Designing a minibinder against an archaeal phosphoglycerate mutase

This site on an archaeal phosphoglycerate mutase poses a mixed chemical problem. An exposed strand edge offers backbone hydrogen bonds, while the surface around it, extending onto a helical region, combines nonpolar, acidic and basic side chains. A binder has to make up for the water it displaces from each polar group.

The target sequence is: MSASVDAEALVYTDGASRGNPGPCAYAFLIIRGDEVVARRSEYLGRCTNNEAEYTAVARAMEEALRLGIRRIRVHSDSRLVISQLTGRWRVKDPRMRALSSRIKELASKFEVVEFVNVPREDPLIRAADHMCNRTLDEVAGDFIV

The starting binder, 63 residues long, is: QEEEEEDVIVEFEKDGKTYRLRFLGTFTLEEIIEIAAAIFGSDPEYINIINPKTKRVRRVPVR

This is the structural model for those sequences.
Amino acid sequence: MSASVDAEALVYTDGASRGNPGPCAYAFLIIRGDEVVARRSEYLGRCTNNEAEYTAVARAMEEALRLGIRRIRVHSDSRLVISQLTGRWRVKDPRMRALSSRIKELASKFEVVEFVNVPREDPLIRAADHMCNRTLDEVAGDFIV
Amino acid sequence: QEEEEEDVIVEFEKDGKTYRLRFLGTFTLEEIIEIAAAIFGSDPEYINIINPKTKRVRRVPVR
């Protein structure tokens, strides 16, 4: 049995913007044991970097739930986002508060959710970052054809 | 268009051990190489990408 829905899944997220605010994208990877079970990257239009980072977390958690995963560890290189989600820092910005509230609502549907800050040099964070940059490059590049 | 692979298995051998990852869903070749390299924690010279339906094996260099 290679994986079970009770096994903890590792989630790696990244949000990126070109300008703050500017064109935004998010990306995530979900890994469970020896399986890479999901990846996604999408253009978000214009937003701030923190909005993209929060959105990456929310979208990854939504996908984990869709896959039937109930135990996750979420990795982000955003100390701000992780500190706000773990209750160490207040969330004053109404847009961030709405996103944080959505994530807390999602978290209530899991058996275990952990939020962990990791260095930007983490190889899976870098993979998510590369997916974000590809998405943003594609949007910035106009097709003449 | 980038080449895409569906539901592939990736293998890497190091120090007499075989490391295996299953990719569920559709990924580009570039994504598979980067993610596999990140997860294996080393710089493999090659990885094997296996289509589980056809059993075809494709050896690709890691860059």
């Amino acid at each position: 049995m290679s994986a079970s829905v009770d096994a903890e899944a590792l989630v790696y997220t990244d949000g990126a913007s070109r300008g703050n605010p500017g064109p935004c994208a998010y990306a995530f990877l979900i890994i469970r044991g020896d399986e890479v079970v999901a990846r996604r990257s999408e253009y978000l239009g214009r937003c701030t970097n923190n909005e993209a980072e929060y959105t990456a977390v929310a979208r990854a958690m939504e996908e984990a739930l869709r896959l039937g995963i109930r135990r996750i560890r979420v990795h982000s290189d955003s100390r701000l986002v992780i500190s706000q989600l773990t209750g160490r820092w207040r969330v004053k910005d109404p847009r961030m508060r709405a996103l944080s509230s959505r994530i807390k609502e999602l978290a209530s549907k899991f058996e275990v959710v952990e939020f962990v800050n990791v260095p930007r040099e983490d190889p899976l964070i870098r993979a998510a970052d590369h997916m974000c940059n590809r998405t943003l490059d594609e949007v910035a590049g106009d097709f003449i054809v | 268009q980038e080449e895409e692979e569906e539901d592939v298995i990736v293998e890497f051998e190091k120090d007499g051990k075989t490391y295996r990852l299953r990719f569920l869903g559709t990924f580009t070749l570039e994504e598979i190489i980067e993610i596999a390299a990140a997860i294996f924690g080393s710089d493999p010279e090659y990885i094997n990408i296996i289509n589980p339906k056809t059993k075809r094996v494709r050896r690709v260099p890691v860059r």

Binder residues 21 to 24 pair with the strand edge around target Val36, and the binder's first helix lies against target Leu124, Ala127 and His130. All structures and effects described here are computed from predicted interfaces, and none is measured. Mutations are always in the binder.

The first candidate puts isoleucine in place of Pro44 and glutamate in place of Arg56, neither of which has a lasting target contact. According to the prediction, the pair makes the binder far worse at holding the target. No reliable binding arrangement emerges. The contacts don't explain this, though the binder's own fold may suffer.

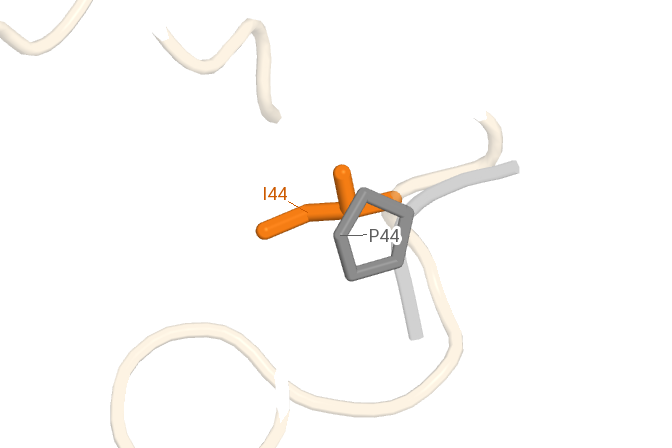
Isoleucine in place of Pro44, overlaid on the earlier pose, with the old side chain gray, the new one orange and no target residue (blue elsewhere) near enough to draw. Here and below, any dashes link polar atoms that lie close in one sampled model; the description keeps to bonds found in a majority of the models.

Next come proline in place of Leu21, which rests on target Asp34, and aspartate in place of Glu34, which touches target Ala127 and hydrogen-bonds to His130. In the model, these render the binder far less sticky toward the target. Its placement becomes uncertain. Proline may distort the pairing strand, but the shorter aspartate could also contribute.

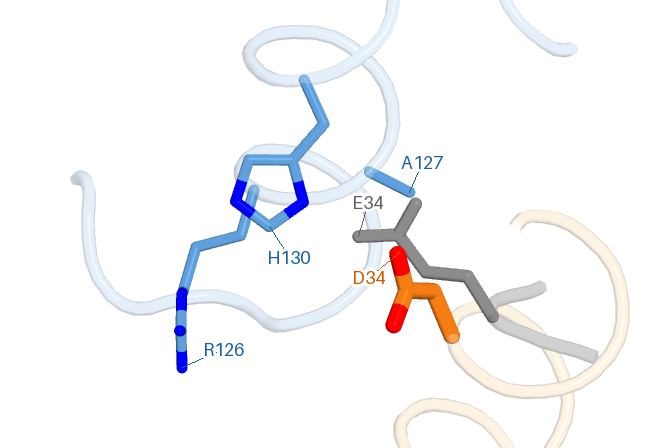
Aspartate in place of Glu34, overlaid on the earlier pose, with target Arg126, Ala127 and His130.

Valine goes in place of Ile39, a helix residue touching target Ile31 and Leu124. In this variant, predicted recognition of the target is better, and the mutation is kept. Val39 touches only Leu124, while binder Arg22 gains a salt bridge to target Glu35. The smaller side chain may let the binder settle more comfortably.

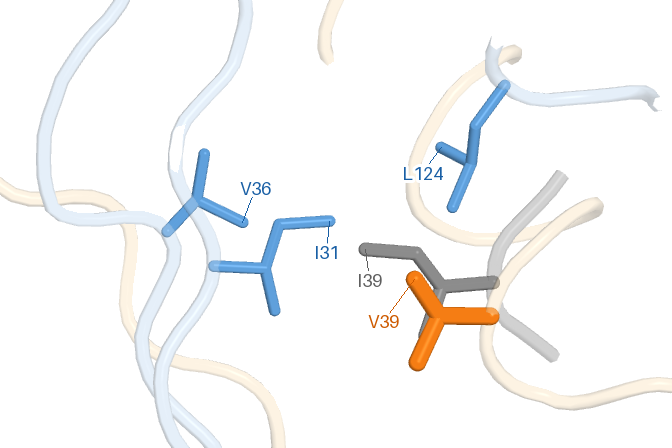
Valine in place of Ile39, with target Ile31, Val36 and Leu124.

Methionine is tried in place of Glu34, the residue that meets target Ala127 and hydrogen-bonds to His130. The computed call: better, so it joins Val39 in the best design so far. Met34 lies against both residues without the hydrogen bond, and binder Glu30 now bonds to His130 instead. A flexible nonpolar chain probably suits this patch, even though binder Glu2 ends up near the like-charged target Glu138.

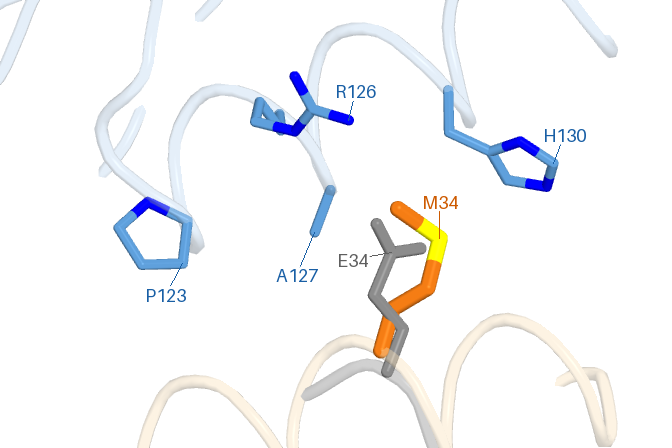
Methionine in place of Glu34, with target Pro123, Arg126, Ala127 and His130.

Another candidate has asparagine in place of Glu2, which forms a salt bridge with target Arg134, and isoleucine in place of Phe23, which covers target Val36. The prediction is that they make the binder far worse at holding the target. No dependable complex results. Losing the aromatic ring is a plausible cause, though the two mutations are not separated here.

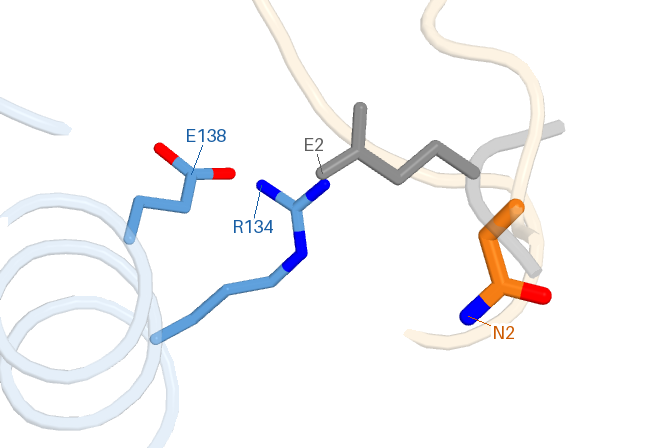
Asparagine in place of Glu2, with target Arg134 and Glu138.

Arginine in place of Glu4, which grazes target Arg134, comes with tyrosine in place of Leu21, which now touches target Asp34, Glu35 and Val36. Together they render the modelled binder far less sticky. It finds no convincing position on the target. Repulsion between arginines or crowding at the strand edge could be responsible.

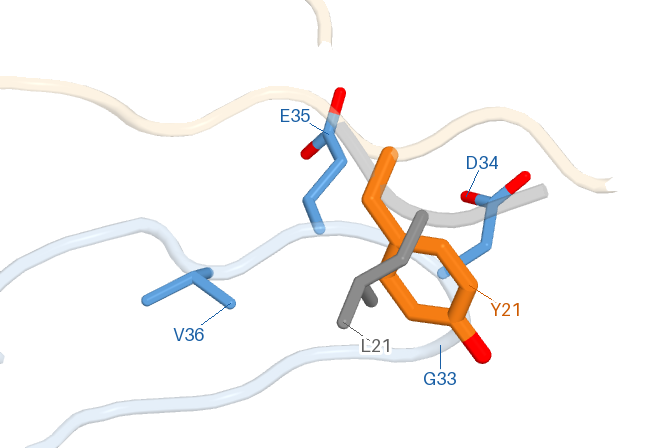
Tyrosine in place of Leu21, with target Gly33, Asp34, Glu35 and Val36.

Leucine goes in place of Glu5 and serine in place of Ala36, two residues without consistent target contacts. In this variant, predicted recognition is better, and both mutations are carried forward. Neither new side chain engages the target steadily, so the contacts don't explain the gain or show which mutation supplies it.

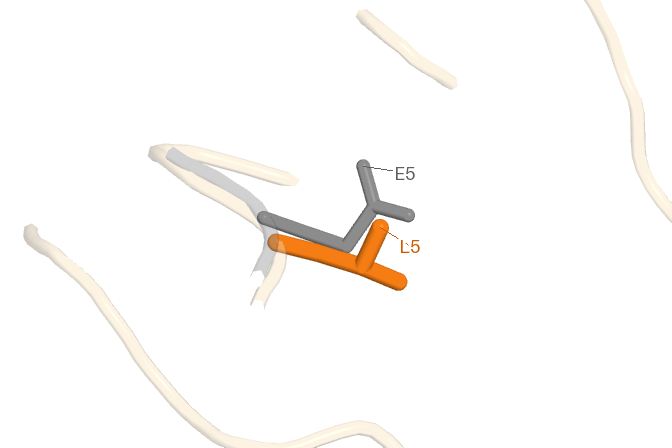
Leucine in place of Glu5, with no target residue near enough to draw.

Tryptophan is tried in place of Glu2, the loop residue paired with target Arg134. The computed call: about the same, and Glu2 stays. The ring lies against target Arg134 and Glu138, while binder Arg22 loses its salt bridge to target Glu35. Added surface contact may roughly offset the lost charge pairs.

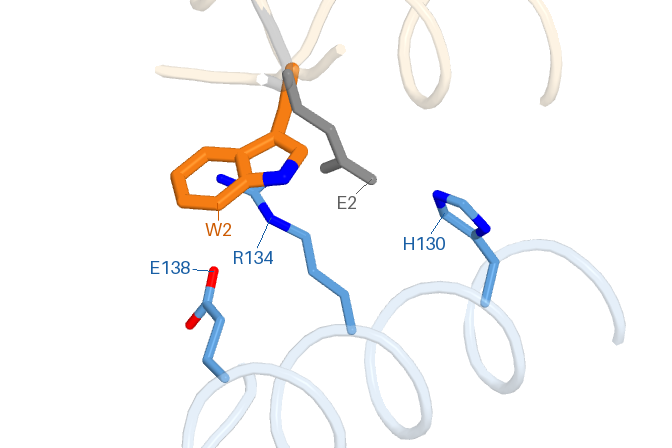
Tryptophan in place of Glu2, with target His130, Arg134 and Glu138.

The next candidate puts tryptophan in place of Leu21, beside target Asp34 to Val36, and leucine in place of Glu31, which touches target Met131 and forms salt bridges with Arg39 and Arg134. According to the prediction, this makes the binder far worse at holding the target. Trp21 reaches target Ile31, Asp34 and Val36, but Leu31 retains only Met131. Leaving the arginines without this acidic partner is the likelier cost, though tryptophan may add to it.

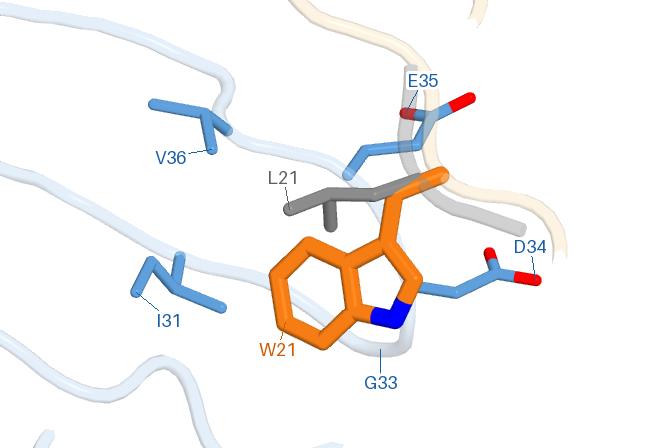
Tryptophan in place of Leu21, with target Ile31 and Gly33 to Val36.

Isoleucine goes in place of Ala38, which sits against target Pro123 and Leu124. In the model, it renders the binder far less sticky. Ile38 adds target Ala127, and binder Glu30 gains a salt bridge to target Arg134. However, Glu30 no longer rests on target His130, nor binder Glu31 on target Met131. The bulky branch probably wedges the helix out of its seat.

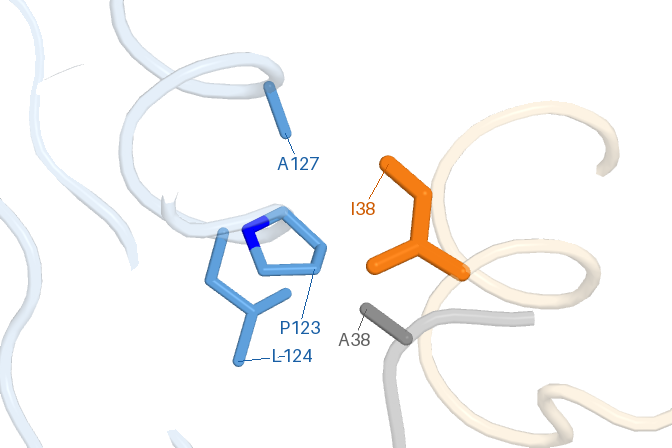
Isoleucine in place of Ala38, with target Pro123, Leu124 and Ala127.

Serine is tried in place of Leu24, which touches target Val37 and shares a backbone hydrogen bond with Val36. In this variant, predicted recognition is essentially intact, and Leu24 stays. Serine keeps the backbone bond and trades the Val37 contact for a hydrogen bond to target Glu35, apparently an even exchange.

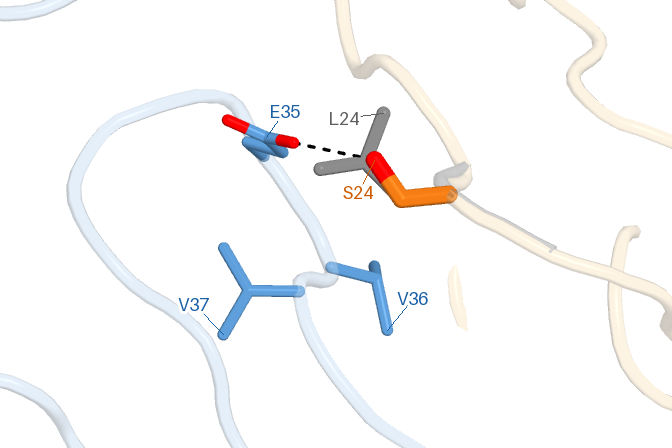
Serine in place of Leu24, with target Glu35, Val36 and Val37.

Isoleucine in place of Glu4, by now in a salt bridge with target Arg134, comes with lysine in place of Arg56, which has no regular target contact. The computed call: no real difference, and neither is adopted. Neither new residue holds on to the target. The lost bridge may be dispensable because binder Glu2 and Glu31 also pair with Arg134.

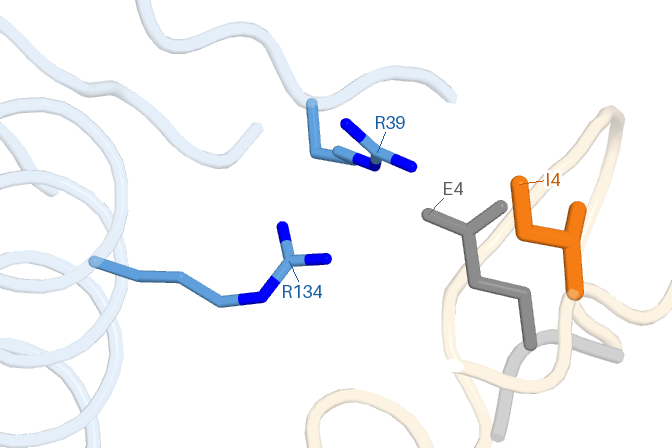
Isoleucine in place of Glu4, with target Arg39 and Arg134.

Next are glutamine in place of Met34, which spans target Arg126, Ala127 and His130, and tyrosine in place of Ile35, which touches target Leu29 and Leu124. They are predicted to make the binder far worse at holding the target. Gln34 has only a hydrogen bond to His130, while Tyr35 leaves Leu124 and meets target Leu29, Arg39, Ala127 and Met131. Binder Glu30 and Glu31 lose the same packing as with Ile38, again suggesting a helix displaced by bulk.

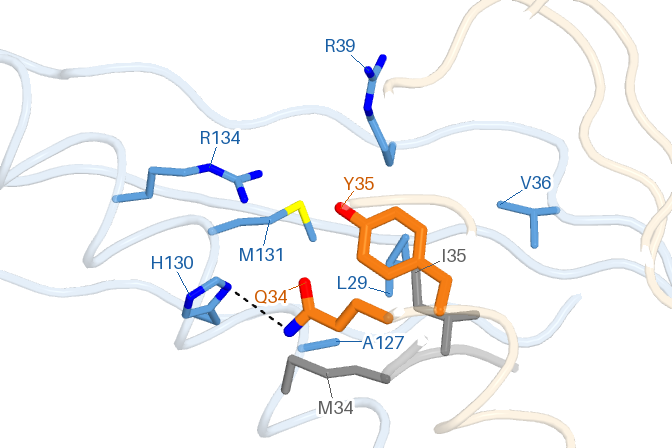
Tyrosine in place of Ile35 and glutamine in place of Met34, with target residues including Leu29, Arg39, Ala127, His130 and Met131.

Asparagine goes in place of Phe23, the ring over target Val36. This alone renders the modelled binder far less sticky. No trustworthy bound arrangement remains. Since the isoleucine candidate also fares badly, the large ring probably matters for covering Val36, supporting the binder's strand, or both.

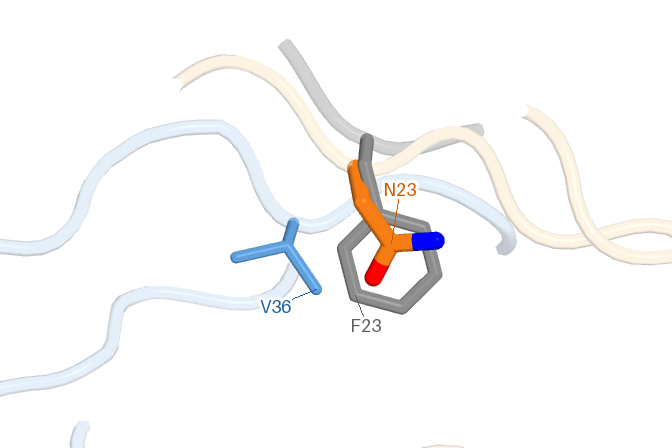
Asparagine in place of Phe23, with target Val36.

Glutamine is tried in place of Glu31, the partner of target Arg39, Met131 and Arg134. In this variant, predicted recognition is far poorer. Gln31 touches and hydrogen-bonds to Arg39, but both salt bridges and the Met131 contact are gone. Glutamine is nearly the same size as glutamate, which points to charge as the important property.

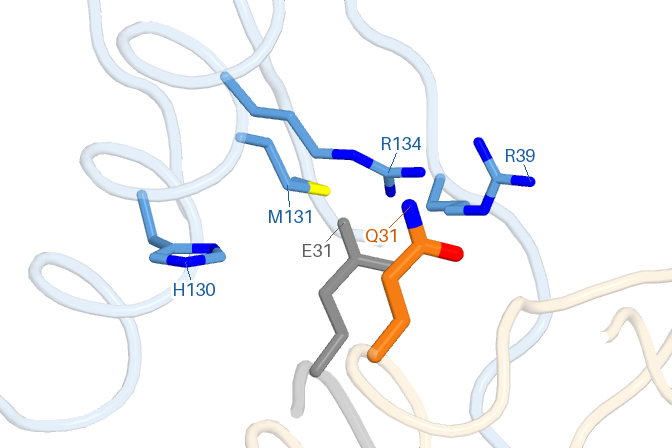
Glutamine in place of Glu31, with target Arg39, His130, Met131 and Arg134.

Another candidate has tyrosine in place of Glu2, paired with target Arg134, and serine in place of Glu31, paired with target Arg39 and Arg134. The computed call: far worse. Tyr2 only brushes Arg134, and Ser31 touches Arg39 without balancing its charge. A new salt bridge from binder Glu30 to Arg134 apparently cannot compensate.

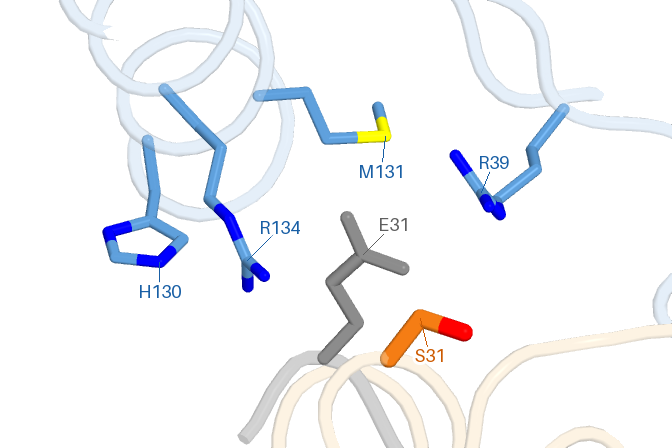
Serine in place of Glu31, with target Arg39, His130, Met131 and Arg134.

Tyrosine goes in place of Arg22, which bonds to the backbone of target Asp34 and Val36 and pairs with Glu35, along with glutamine in place of Met34, on target Arg126, Ala127 and His130. According to the prediction, these make the binder worse at holding the target. Tyr22 keeps the backbone bonds and rests on Asp34 and Glu35 without a salt bridge. Gln34 touches Ala127 and hydrogen-bonds to His130 but leaves Arg126. Binder Glu2 also loses its bridge to target Arg134, and binder Leu21 its contact with Glu35, so several small losses may add up.

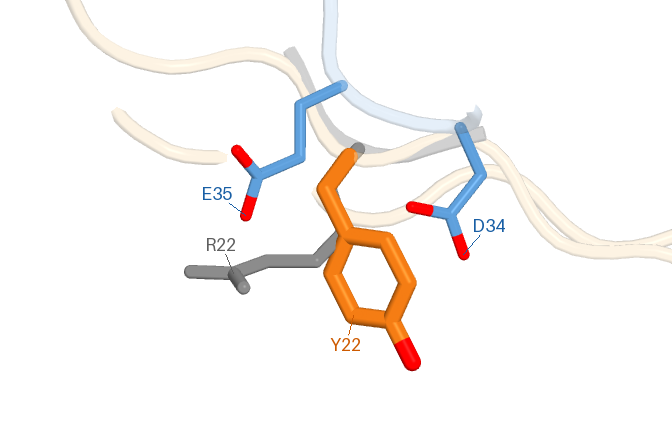
Tyrosine in place of Arg22, with target Asp34 and Glu35.

Asparagine in place of Glu2, the loop partner of target Arg134, now comes with isoleucine in place of Thr26, which skims target Arg39. In the model, they leave the binder about as sticky as before, and neither is kept. Asn2 hydrogen-bonds to Arg134, perhaps standing in for the salt bridge, and Ile26 stays marginal. This further implicates the loss of Phe23 in the earlier Asn2 candidate.

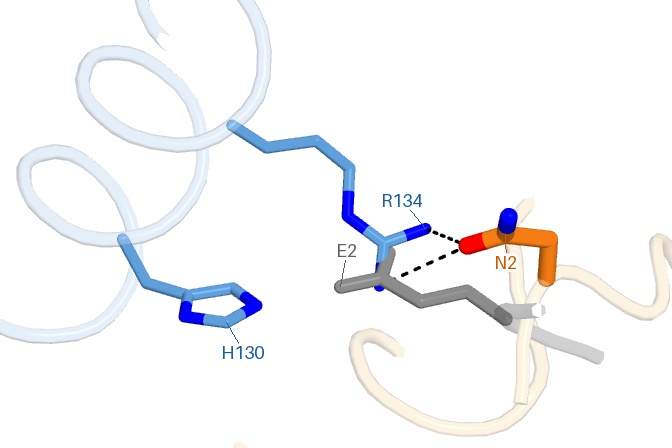
Asparagine in place of Glu2, with target His130 and Arg134.

Alanine goes in place of Glu31, which bridges target Arg39 and Arg134 beside Met131. In this variant, predicted recognition is far poorer. Ala31 makes no lasting target contact, and binder Glu2 loses its bridge to Arg134 too. A methyl group presumably lacks both the reach and the charge for this spot.

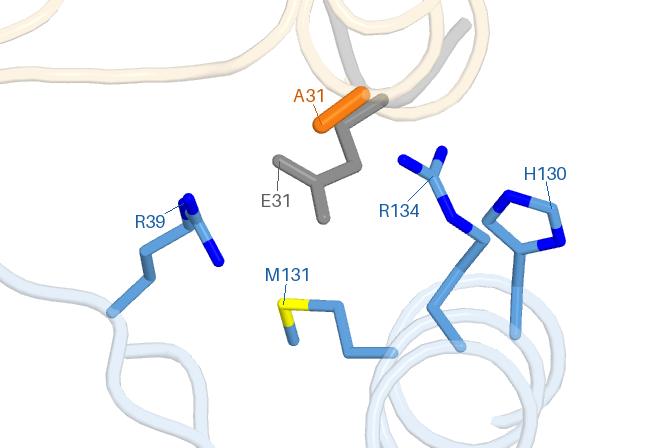
Alanine in place of Glu31, with target Arg39, His130, Met131 and Arg134.

The best design overall carries Leu5, Met34, Ser36 and Val39. It is predicted to bind far better than the start, with a confidently modelled interface.

Its sequence is: QEEELEDVIVEFEKDGKTYRLRFLGTFTLEEIIMISAAVFGSDPEYINIINPKTKRVRRVPVR

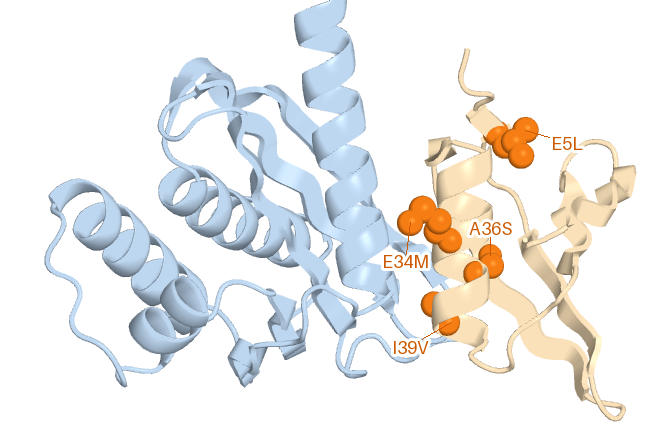
The whole final complex, with the target pale blue, the binder pale orange and the side chains that differ from the start as orange spheres.

Against this target, the predictions favor a binder strand that pairs with the backbone of target Asp34 and Val36 through positions 22 and 24, with phenylalanine at 23 over Val36. Position 24 accepts leucine or serine. Leu21 and Arg22 are the safer choices beside them, although both are changed only in combination with other mutations.

On the binder helix, they favor glutamate at 31 between target Arg39 and Arg134, and methionine at 34 across target Arg126, Ala127 and His130. Modest nonpolar side chains suit the patch around target Leu124: alanine at 38, valine at 39 and, less certainly, isoleucine at 35. The binder's outlying acids at 2 and 4 appear individually replaceable. The changes to avoid, by these predictions, are neutralizing Glu31, removing the Phe23 ring and adding bulk where the helix meets Leu124.